# A helical minibinder against erythropoietin

The binder covered a surface of human erythropoietin where a short loop and an exposed phenylalanine lie beside helices rich in lysine and arginine.

Target sequence: APPRLICDSRVLERYLLEAKEAENITTGCAEHCSLNENITVPDTKVNFYAWKRMEVGQQAVEVWQGLALLSEAVLRGQALLVNSSQPWEPLQLHVDKAVSGLRSLTTLLRALGAQKEAISPPDAASAAPLRTITADTFRKLFRVYSNFLRGKLKLYTGEACRTGDR

Starting binder: SLKEQVFRLLDEIMELLQESDKDVDAQYKKFESLVKAFRGVFRKGESGEMSAEETQAAFQVLIDQAQALKAEVKEINAQ

Modelled complex:
């Protein structure tokens, strides 16, 4: 089986640094960093008591649904930049990095072992729809990305990496 | 209970960190250490590896640390 790279804390730390850097450069780009529309993104708020009591399969559903929606949102942001007559180059580069990062995270999570049992998330997800919020700036989009990584993704992988090694 | 207080404080700290517009990387690292410590005490208390009295004392230490971290993040967010 491939090595479980997502379980190496340095791997996730790299994506967190990229997301934070993207957020930071958008602080200074005012009108260039508006999405000019509301894009649906996953709600990143975590309730630790509820999360602790959630079965790992349900945690996986939350993570996969959030990852898919966030990936779609960043791709939409990327597409909006293609239509810009003079896109700000640092924003374009960081959006491209986020697209690439989310694709890599998707691949790494499949390798973690949940892939074989849940190429599609477990049916338990049908019991609760994914909570969402909106983003209308690239700064917010990148904040959602970093909060997703530090929240649900980190909590899920921390648990899955511990149990998946048996 | 003290255990429930720790859960509530962890929820509040995470929310403050996720809402922050400031550089809170150091505070995230403190939070992660706190979560790890809480998980350890929680497991040892449930397994009986720690007595009920030791577990309660440990949760109180975690409450104190969490309250300090919460105050620290609130101060940073107010800057």
């Amino acid at each position: 089986a491939p090595p479980r790279l997502i379980c190496d804390s340095r791997v996730l730390e790299r994506y967190l640094l990229e997301a934070k850097e993207a957020e930071n450069i958008t602080t200074g780009c005012a009108e260039h960093c508006s999405l000019n529309e509301n894009i649906t993104v996953p709600d990143t708020k975590v309730n630790f008591y509820a999360w602790k009591r959630m079965e790992v399969g349900q945690q996986a559903v939350e993570v996969w649904q959030g990852l898919a929606l966030l990936s779609e949102a960043v791709l939409r942001g990327q597409a909006l930049l293609v239509n810009s007559s003079q896109p700000w180059e640092p924003l374009q580069l960081h959006v491209d990095k986020a697209v690439s990062g989310l694709r890599s995270l998707t691949t790494l999570l499949r390798a973690l072992g949940a892939q074989k049992e849940a190429i599609s998330p477990p049916d338990a997800a049908s019991a609760a729809p994914l909570r969402t919020i909106t983003a209308d700036t690239f700064r917010k989009l990148f904040r959602v990305y970093s909060n997703f990584l530090r929240g649900k993704l980190k909590l899920y992988t921390g648990e899955a990496c511990r149990t998946g090694d048996r | 209970s003290l255990k429930e207080q720790v859960f509530r404080l962890l929820d509040e700290i995470m929310e403050l960190l996720q809402e922050s517009d400031k550089d809170v990387d150091a505070q995230y690292k403190k939070f992660e250490s706190l979560v790890k410590a809480f998980r350890g005490v929680f497991r040892k208390g449930e397994s009986g590896e720690m007595s009920a009295e030791e577990t309660q004392a440990a949760f109180q230490v975690l409450i104190d640390q969490a309250q300090a971290l919460k105050a620290e993040v609130k101060e940073i967010n107010a800057q």

The target's loop ran from Thr44 to Asn47 and led into Phe48, Tyr49 and Lys52, with Arg143, Arg150 and Lys154 along a neighbouring helix. All structures and outcomes were inferred from computational predictions, not measured. Each mutant was compared with the parent sequence, meaning the best design up to that point.

## Mutant 1

The binder took three substitutions: phenylalanine 7 to tyrosine and methionine 14 to aspartate in helix 1, and tyrosine 28 to aspartate in helix 2. Phe7 had touched target Phe48, Tyr49 and Lys52, Met14 target Phe48, and Tyr28 target Arg150.

Predicted binding was unchanged, and the parent sequence stayed. Asp14 hydrogen-bonded to the target's Val46 backbone and Asp28 paired with its Arg150, but lost packing at binder positions 7 and 11 may have offset these gains.

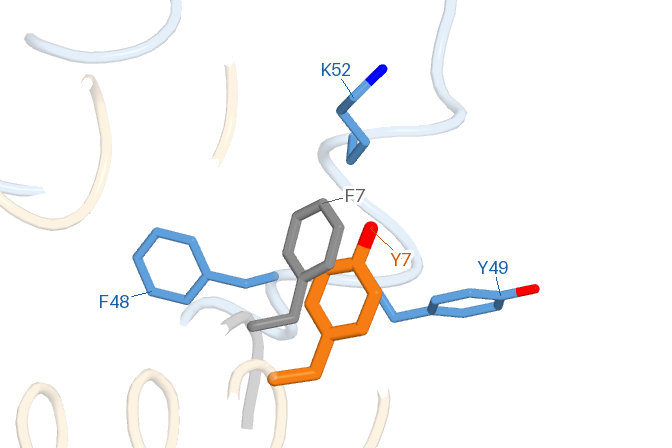
Phenylalanine 7 to tyrosine beside target Phe48, Tyr49 and Lys52, with the old side chain gray, the new orange and the target's residues blue. Here and below, any dashes link polar atoms that lie close in one sampled model; the text goes by what most predictions agree on, which may be fewer bonds.

## Mutant 2

Phenylalanine 42 to arginine replaced a ring in binder helix 2 that had rested on target Lys52.

The mutant ranked about the same and was dropped. Arg42 found no lasting partner, suggesting that the ring's contact was dispensable.

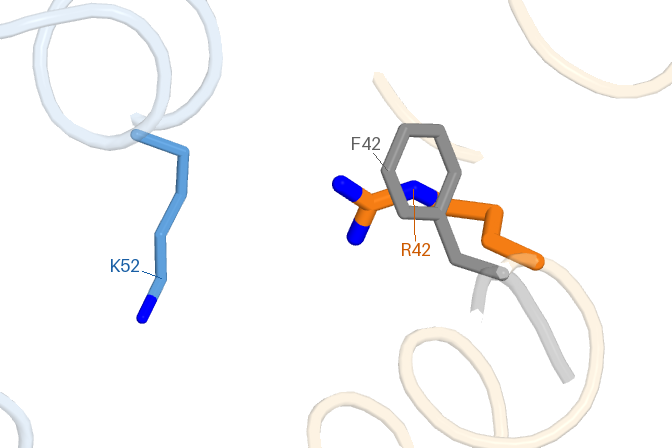
Phenylalanine 42 to arginine, with target Lys52.

## Mutant 3

Serine 20 to aspartate altered the loop between the binder's first two helices, where the serine's backbone had hydrogen-bonded to target Arg143.

The mutant ranked far worse and was discarded. It could not be placed reliably on the target, so contacts offered no explanation. Despite the arginines nearby, aspartate may have disturbed a turn suited to serine.

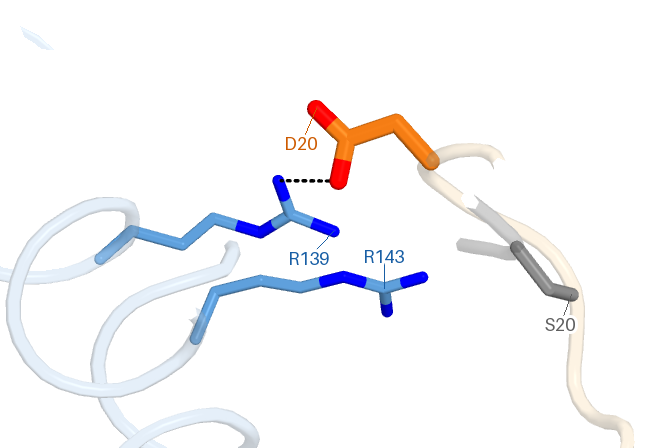
Serine 20 to aspartate, with target Arg139 and Arg143.

## Mutant 4

Phenylalanine 7 to tyrosine came alone this time, on the binder ring that lay against target Phe48, Tyr49 and Lys52.

The modelled interface held level, leaving the parent sequence in place. Tyr7 kept all three contacts and hydrogen-bonded to Lys52, while binder Asp21 lost its salt bridges. Either ring appeared to suit the site.

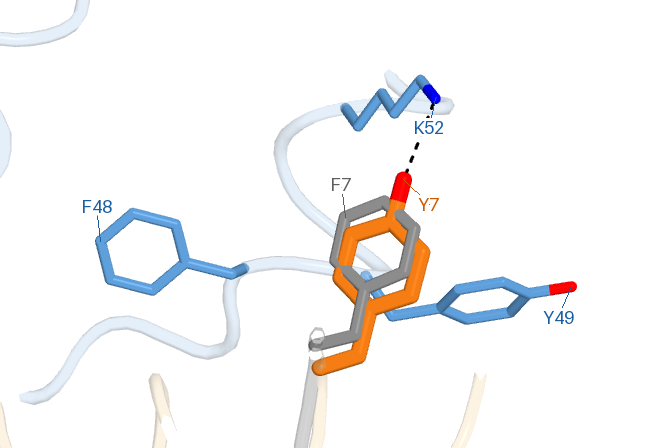
Phenylalanine 7 to tyrosine, with target Phe48, Tyr49 and Lys52.

## Mutant 5

Phenylalanine 7 to tyrosine was combined with glutamate 15 to alanine in binder helix 1 and glutamate 32 to tryptophan in helix 2. Phe7 had its same three partners, Glu15 had grazed target Lys45, and Glu32 had formed a salt bridge with target Lys154.

This mutant ranked better and became the parent sequence. Tyr7 kept the old contacts, Ala15 made no steady ones, and Trp32 spanned target Phe48 and Lys154. Burial by the broad indole was a plausible cause, although it was not separated from the other substitutions.

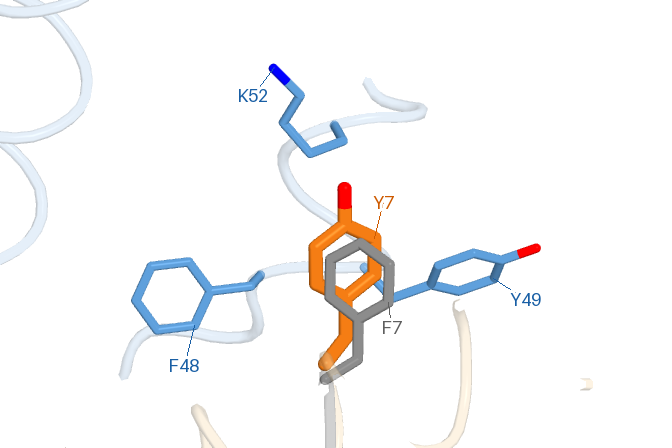
Phenylalanine 7 to tyrosine against target Phe48, Tyr49 and Lys52.

## Mutant 6

Tyrosine 28 to leucine exchanged the binder ring lying on target Arg150 for an aliphatic side chain.

Predicted binding was essentially unchanged, and the substitution was not kept. Leu28 leaned on the same arginine, so this contact apparently needed no ring.

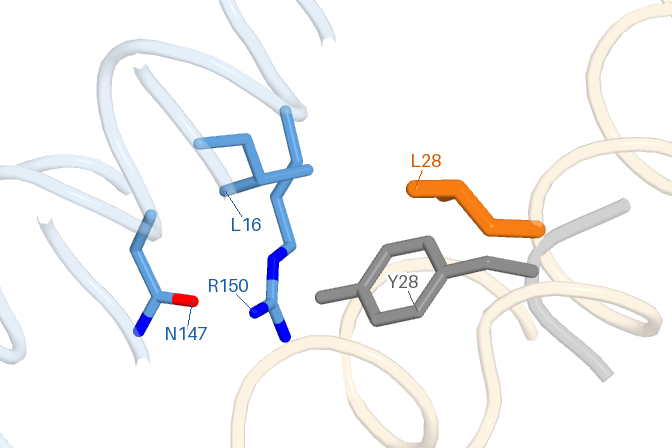
Tyrosine 28 to leucine, with target Leu16, Asn147 and Arg150.

## Mutant 7

Tyrosine 28 to glutamine and phenylalanine 31 to leucine replaced two rings in binder helix 2, which had touched target Arg150 and Phe48 respectively.

The modelled interface deteriorated, and the pair was dropped. Gln28 hydrogen-bonded to the target's Arg150 backbone, but Leu31 made no persistent contact. Since position 28 had tolerated other residues, lost packing on target Phe48 seemed the likelier cause, though neither substitution was tested alone.

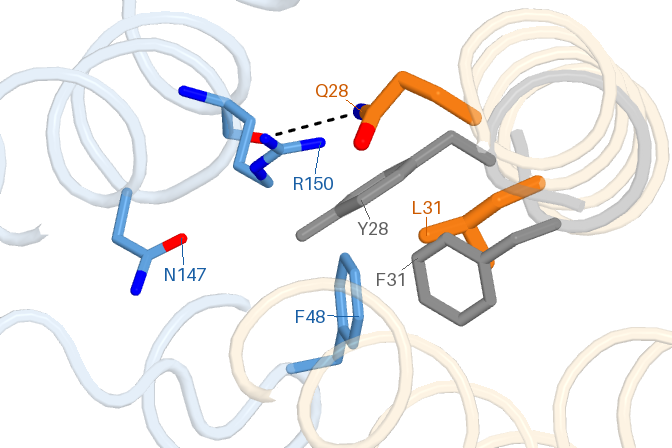
Tyrosine 28 to glutamine and phenylalanine 31 to leucine, with target Phe48, Asn147 and Arg150.

## Mutant 8

Methionine 14 to aspartate and tyrosine 28 to aspartate returned, with arginine 39 to tryptophan in binder helix 2. Met14 had touched target Phe48 and Tyr28 target Arg150, while Arg39 had sat against the similarly charged target Arg162.

Predicted binding improved greatly, and all three were carried forward. Both aspartates formed salt bridges with target Arg150, and Trp39 lay against target Lys52. The aspartates had brought no net gain in mutant 1, so the advance may have reflected relieved repulsion and new packing at position 39, or cooperation with the altered parent sequence.

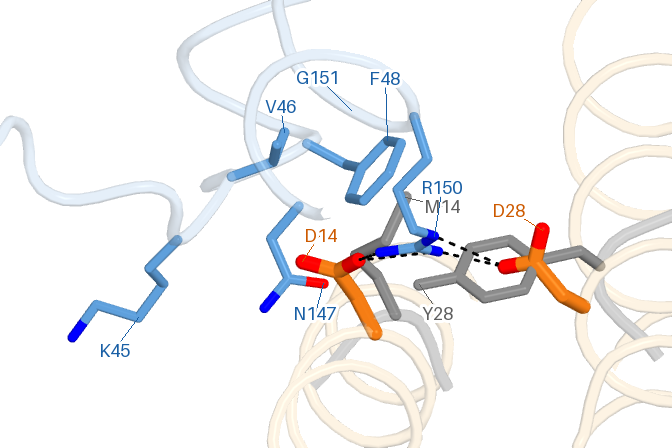
Methionine 14 to aspartate and tyrosine 28 to aspartate, with target residues including Val46, Phe48 and Arg150.

## Mutant 9

Glutamate 19 to aspartate, at the end of binder helix 1, accompanied tryptophan 32 to tyrosine. The Glu19 backbone had bonded to target Arg143, and Trp32 by now covered target Phe48, Arg150, Gly151, Lys154 and Leu155.

The ranking hardly moved, and neither was retained. Asp19 preserved the backbone bond, whereas Tyr32 reached only target Lys154 and Leu155. A new salt bridge from binder Asp28 to that lysine may have compensated.

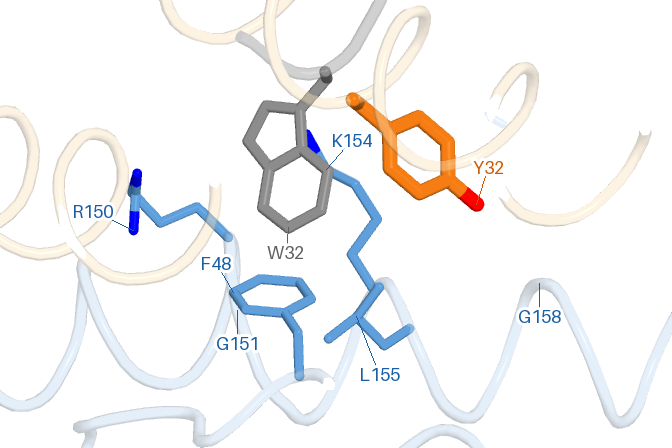
Tryptophan 32 to tyrosine, with target residues including Phe48, Lys154 and Leu155.

## Mutant 10

Leucine 2 to lysine was paired with glutamate 19 to aspartate, both in binder helix 1. Leu2 had no regular target partner, and Glu19 had its backbone bond to target Arg143.

The mutant ranked slightly better and became the parent sequence. Lys2 stayed off the interface, while Asp19 added a salt bridge to target Lys45, which binder Ala15 and Gln18 now also touched. A closer fit to the target's loop may have helped, but neither substitution could be credited alone.

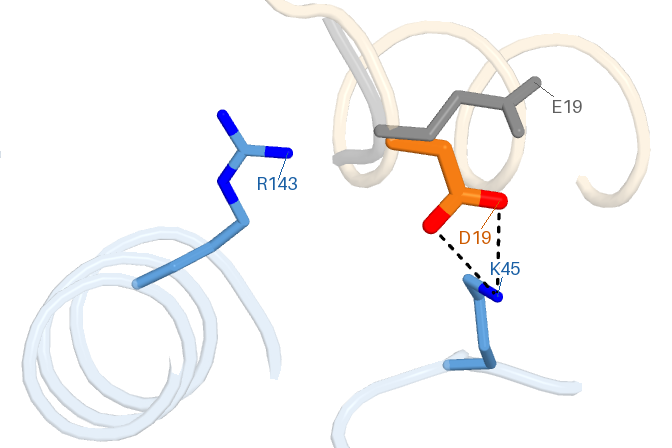
Glutamate 19 to aspartate, with target Lys45 and Arg143.

## Mutant 11

Binder helix 1 received leucine 10 to tyrosine, aspartate 11 to serine and alanine 15 to aspartate. Leu10 had touched target Phe48, Asp11 the target's Asn47 and Phe48 backbone, and Ala15 target Lys45.

The result was expected to be a weaker binder and was set aside. Tyr10 and Ser11 still engaged target Phe48, and Asp15 paired with target Lys45. However, Ser11 missed target Asn47 and binder Trp32 lost contact with Phe48, which perhaps outweighed the added salt bridge.

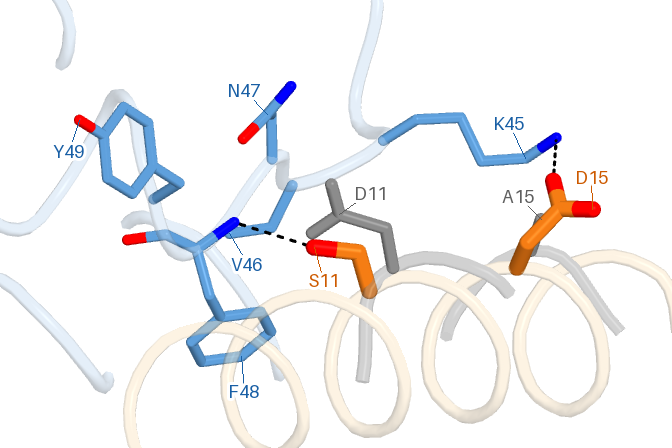
Aspartate 11 to serine and alanine 15 to aspartate, with target Lys45 through Tyr49.

## Mutant 12

The binder substitutions were aspartate 14 to leucine, aspartate 25 to tryptophan and phenylalanine 42 to glutamine. Asp14 had engaged target Val46, Phe48 and Arg150. In helix 2, Asp25 had paired with target Lys20 and Phe42 had touched target Lys52.

Predicted binding stayed about the same, and the parent sequence stood. Leu14 nestled among target Val46, Phe48, Arg150 and Gly151, Trp25 covered target Glu13, Leu16 and Leu17, and Gln42 had no stable partner. New packing seemed to balance the lost polar bonds.

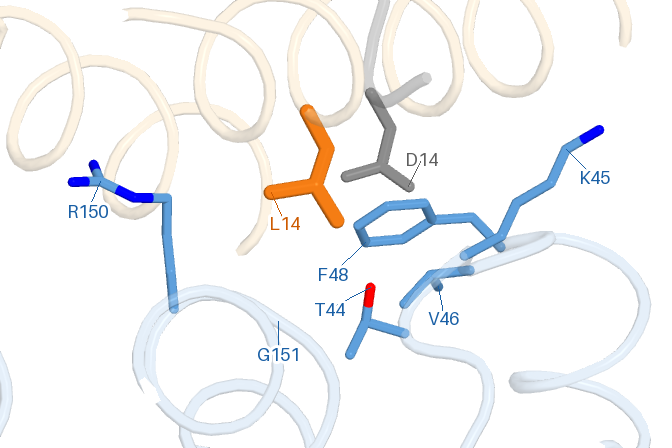
Aspartate 14 to leucine, with target residues including Val46, Phe48, Arg150 and Gly151.

## Mutant 13

Arginine 8 to glutamine in binder helix 1 and alanine 66 to leucine in helix 3 changed residues without sustained target contacts.

The modelled interface was comparable, and both were left behind. Neither new side chain engaged the target, which probably explained the lack of effect.

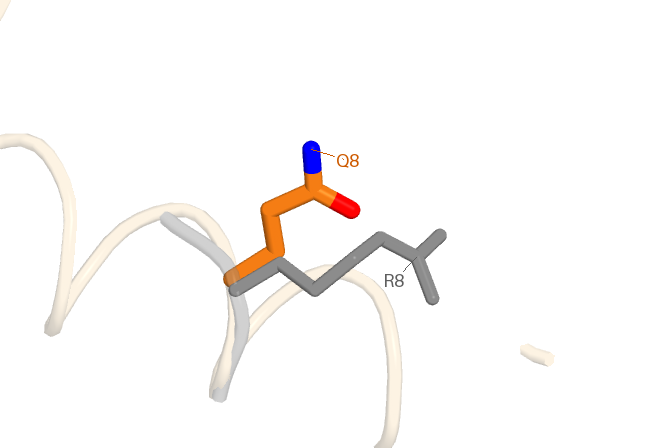
Arginine 8 to glutamine, with no target residue near enough to draw.

## Mutant 14

Serine 20 to tyrosine, aspartate 28 to methionine and phenylalanine 42 to aspartate entered the binder together. The old residues had contacted target Arg143, Arg150 and Lys52 respectively.

Predicted binding was sharply reduced, and the mutant was discarded. Tyr20 kept the backbone bond, Met28 touched target Arg150 without a salt bridge, and Asp42 only brushed target Lys52. The lost charge pair or a strained loop, recalling mutant 3, could have been responsible.

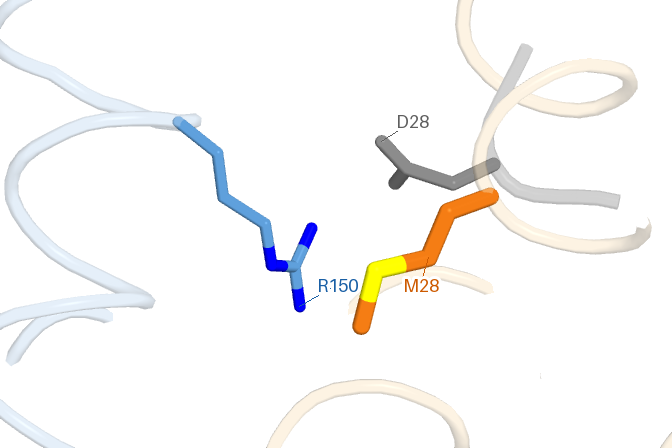
Aspartate 28 to methionine, with target Arg150.

## Mutant 15

Tryptophan 32 to glutamate and valine 35 to tyrosine changed binder helix 2. Both old residues had touched target Phe48, and Trp32 also covered target Arg150, Gly151, Lys154 and Leu155.

The mutant ranked far worse and was not kept. No dependable binding arrangement emerged, leaving its contacts unknown. Removing the indole may have stripped away packing, and tyrosine may have been too bulky for the valine's space.

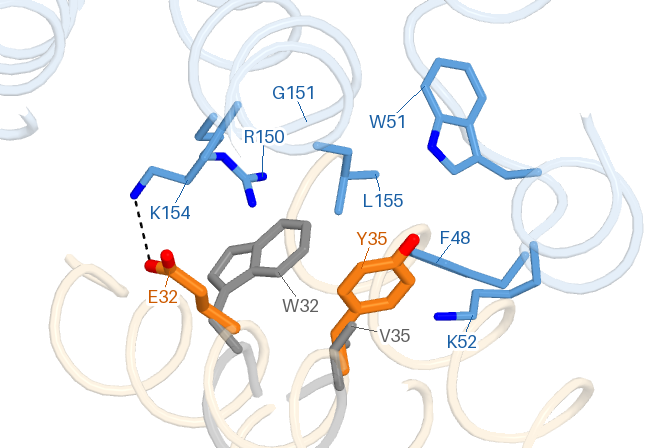
Tryptophan 32 to glutamate and valine 35 to tyrosine, with target residues including Phe48, Trp51 and Lys154.

## Mutant 16

Phenylalanine 42 to leucine replaced the binder ring resting against target Lys52.

The modelled interface improved slightly, and the substitution was kept. Leu42 maintained that contact, and binder Arg43 no longer sat close to target Arg162. Preserved packing with less repulsion may have explained the small gain.

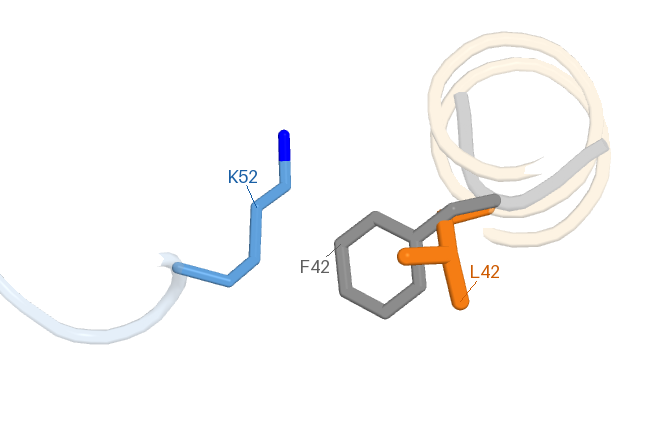
Phenylalanine 42 to leucine, with target Lys52.

## The best design and what the target favored

Mutant 16 was the best overall and ranked far better than the start. It carried Lys2, Tyr7, Asp14, Ala15, Asp19, Asp28, Trp32, Trp39 and Leu42.

Final binder: SKKEQVYRLLDEIDALLQDSDKDVDAQDKKFWSLVKAFWGVLRKGESGEMSAEETQAAFQVLIDQAQALKAEVKEINAQ

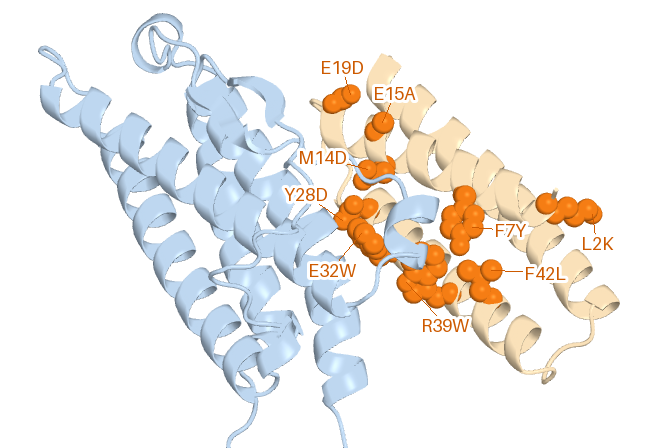
The final complex, with erythropoietin pale blue, the binder pale orange and side chains that differ from the start as orange spheres.

The predictions favored a hydrophobic enclosure for target Phe48, built from aromatic residues at binder positions 7, 31, 32 and 39 and aliphatic ones at 10 and 35. At the edge, binder position 42 was permissive, with a slight preference for leucine.

Around this core they favored acidic residues facing the target's positive charges: binder Asp14 and Asp28 at Arg150, Asp19 at Lys45, and Asp21 at Arg139 and Arg143. Hydrophobic alternatives at binder positions 14, 25 and 28 were tolerated in some backgrounds. Binder Asp11 and Gln18 supplied hydrogen bonds to the target's backbone.

The predictions argued against replacing binder Ser20 and, on evidence from combined substitutions, against shrinking Phe31 or Asp11, enlarging Leu10 or Val35, removing the ring at position 32, or leaving positive charge near target Arg162.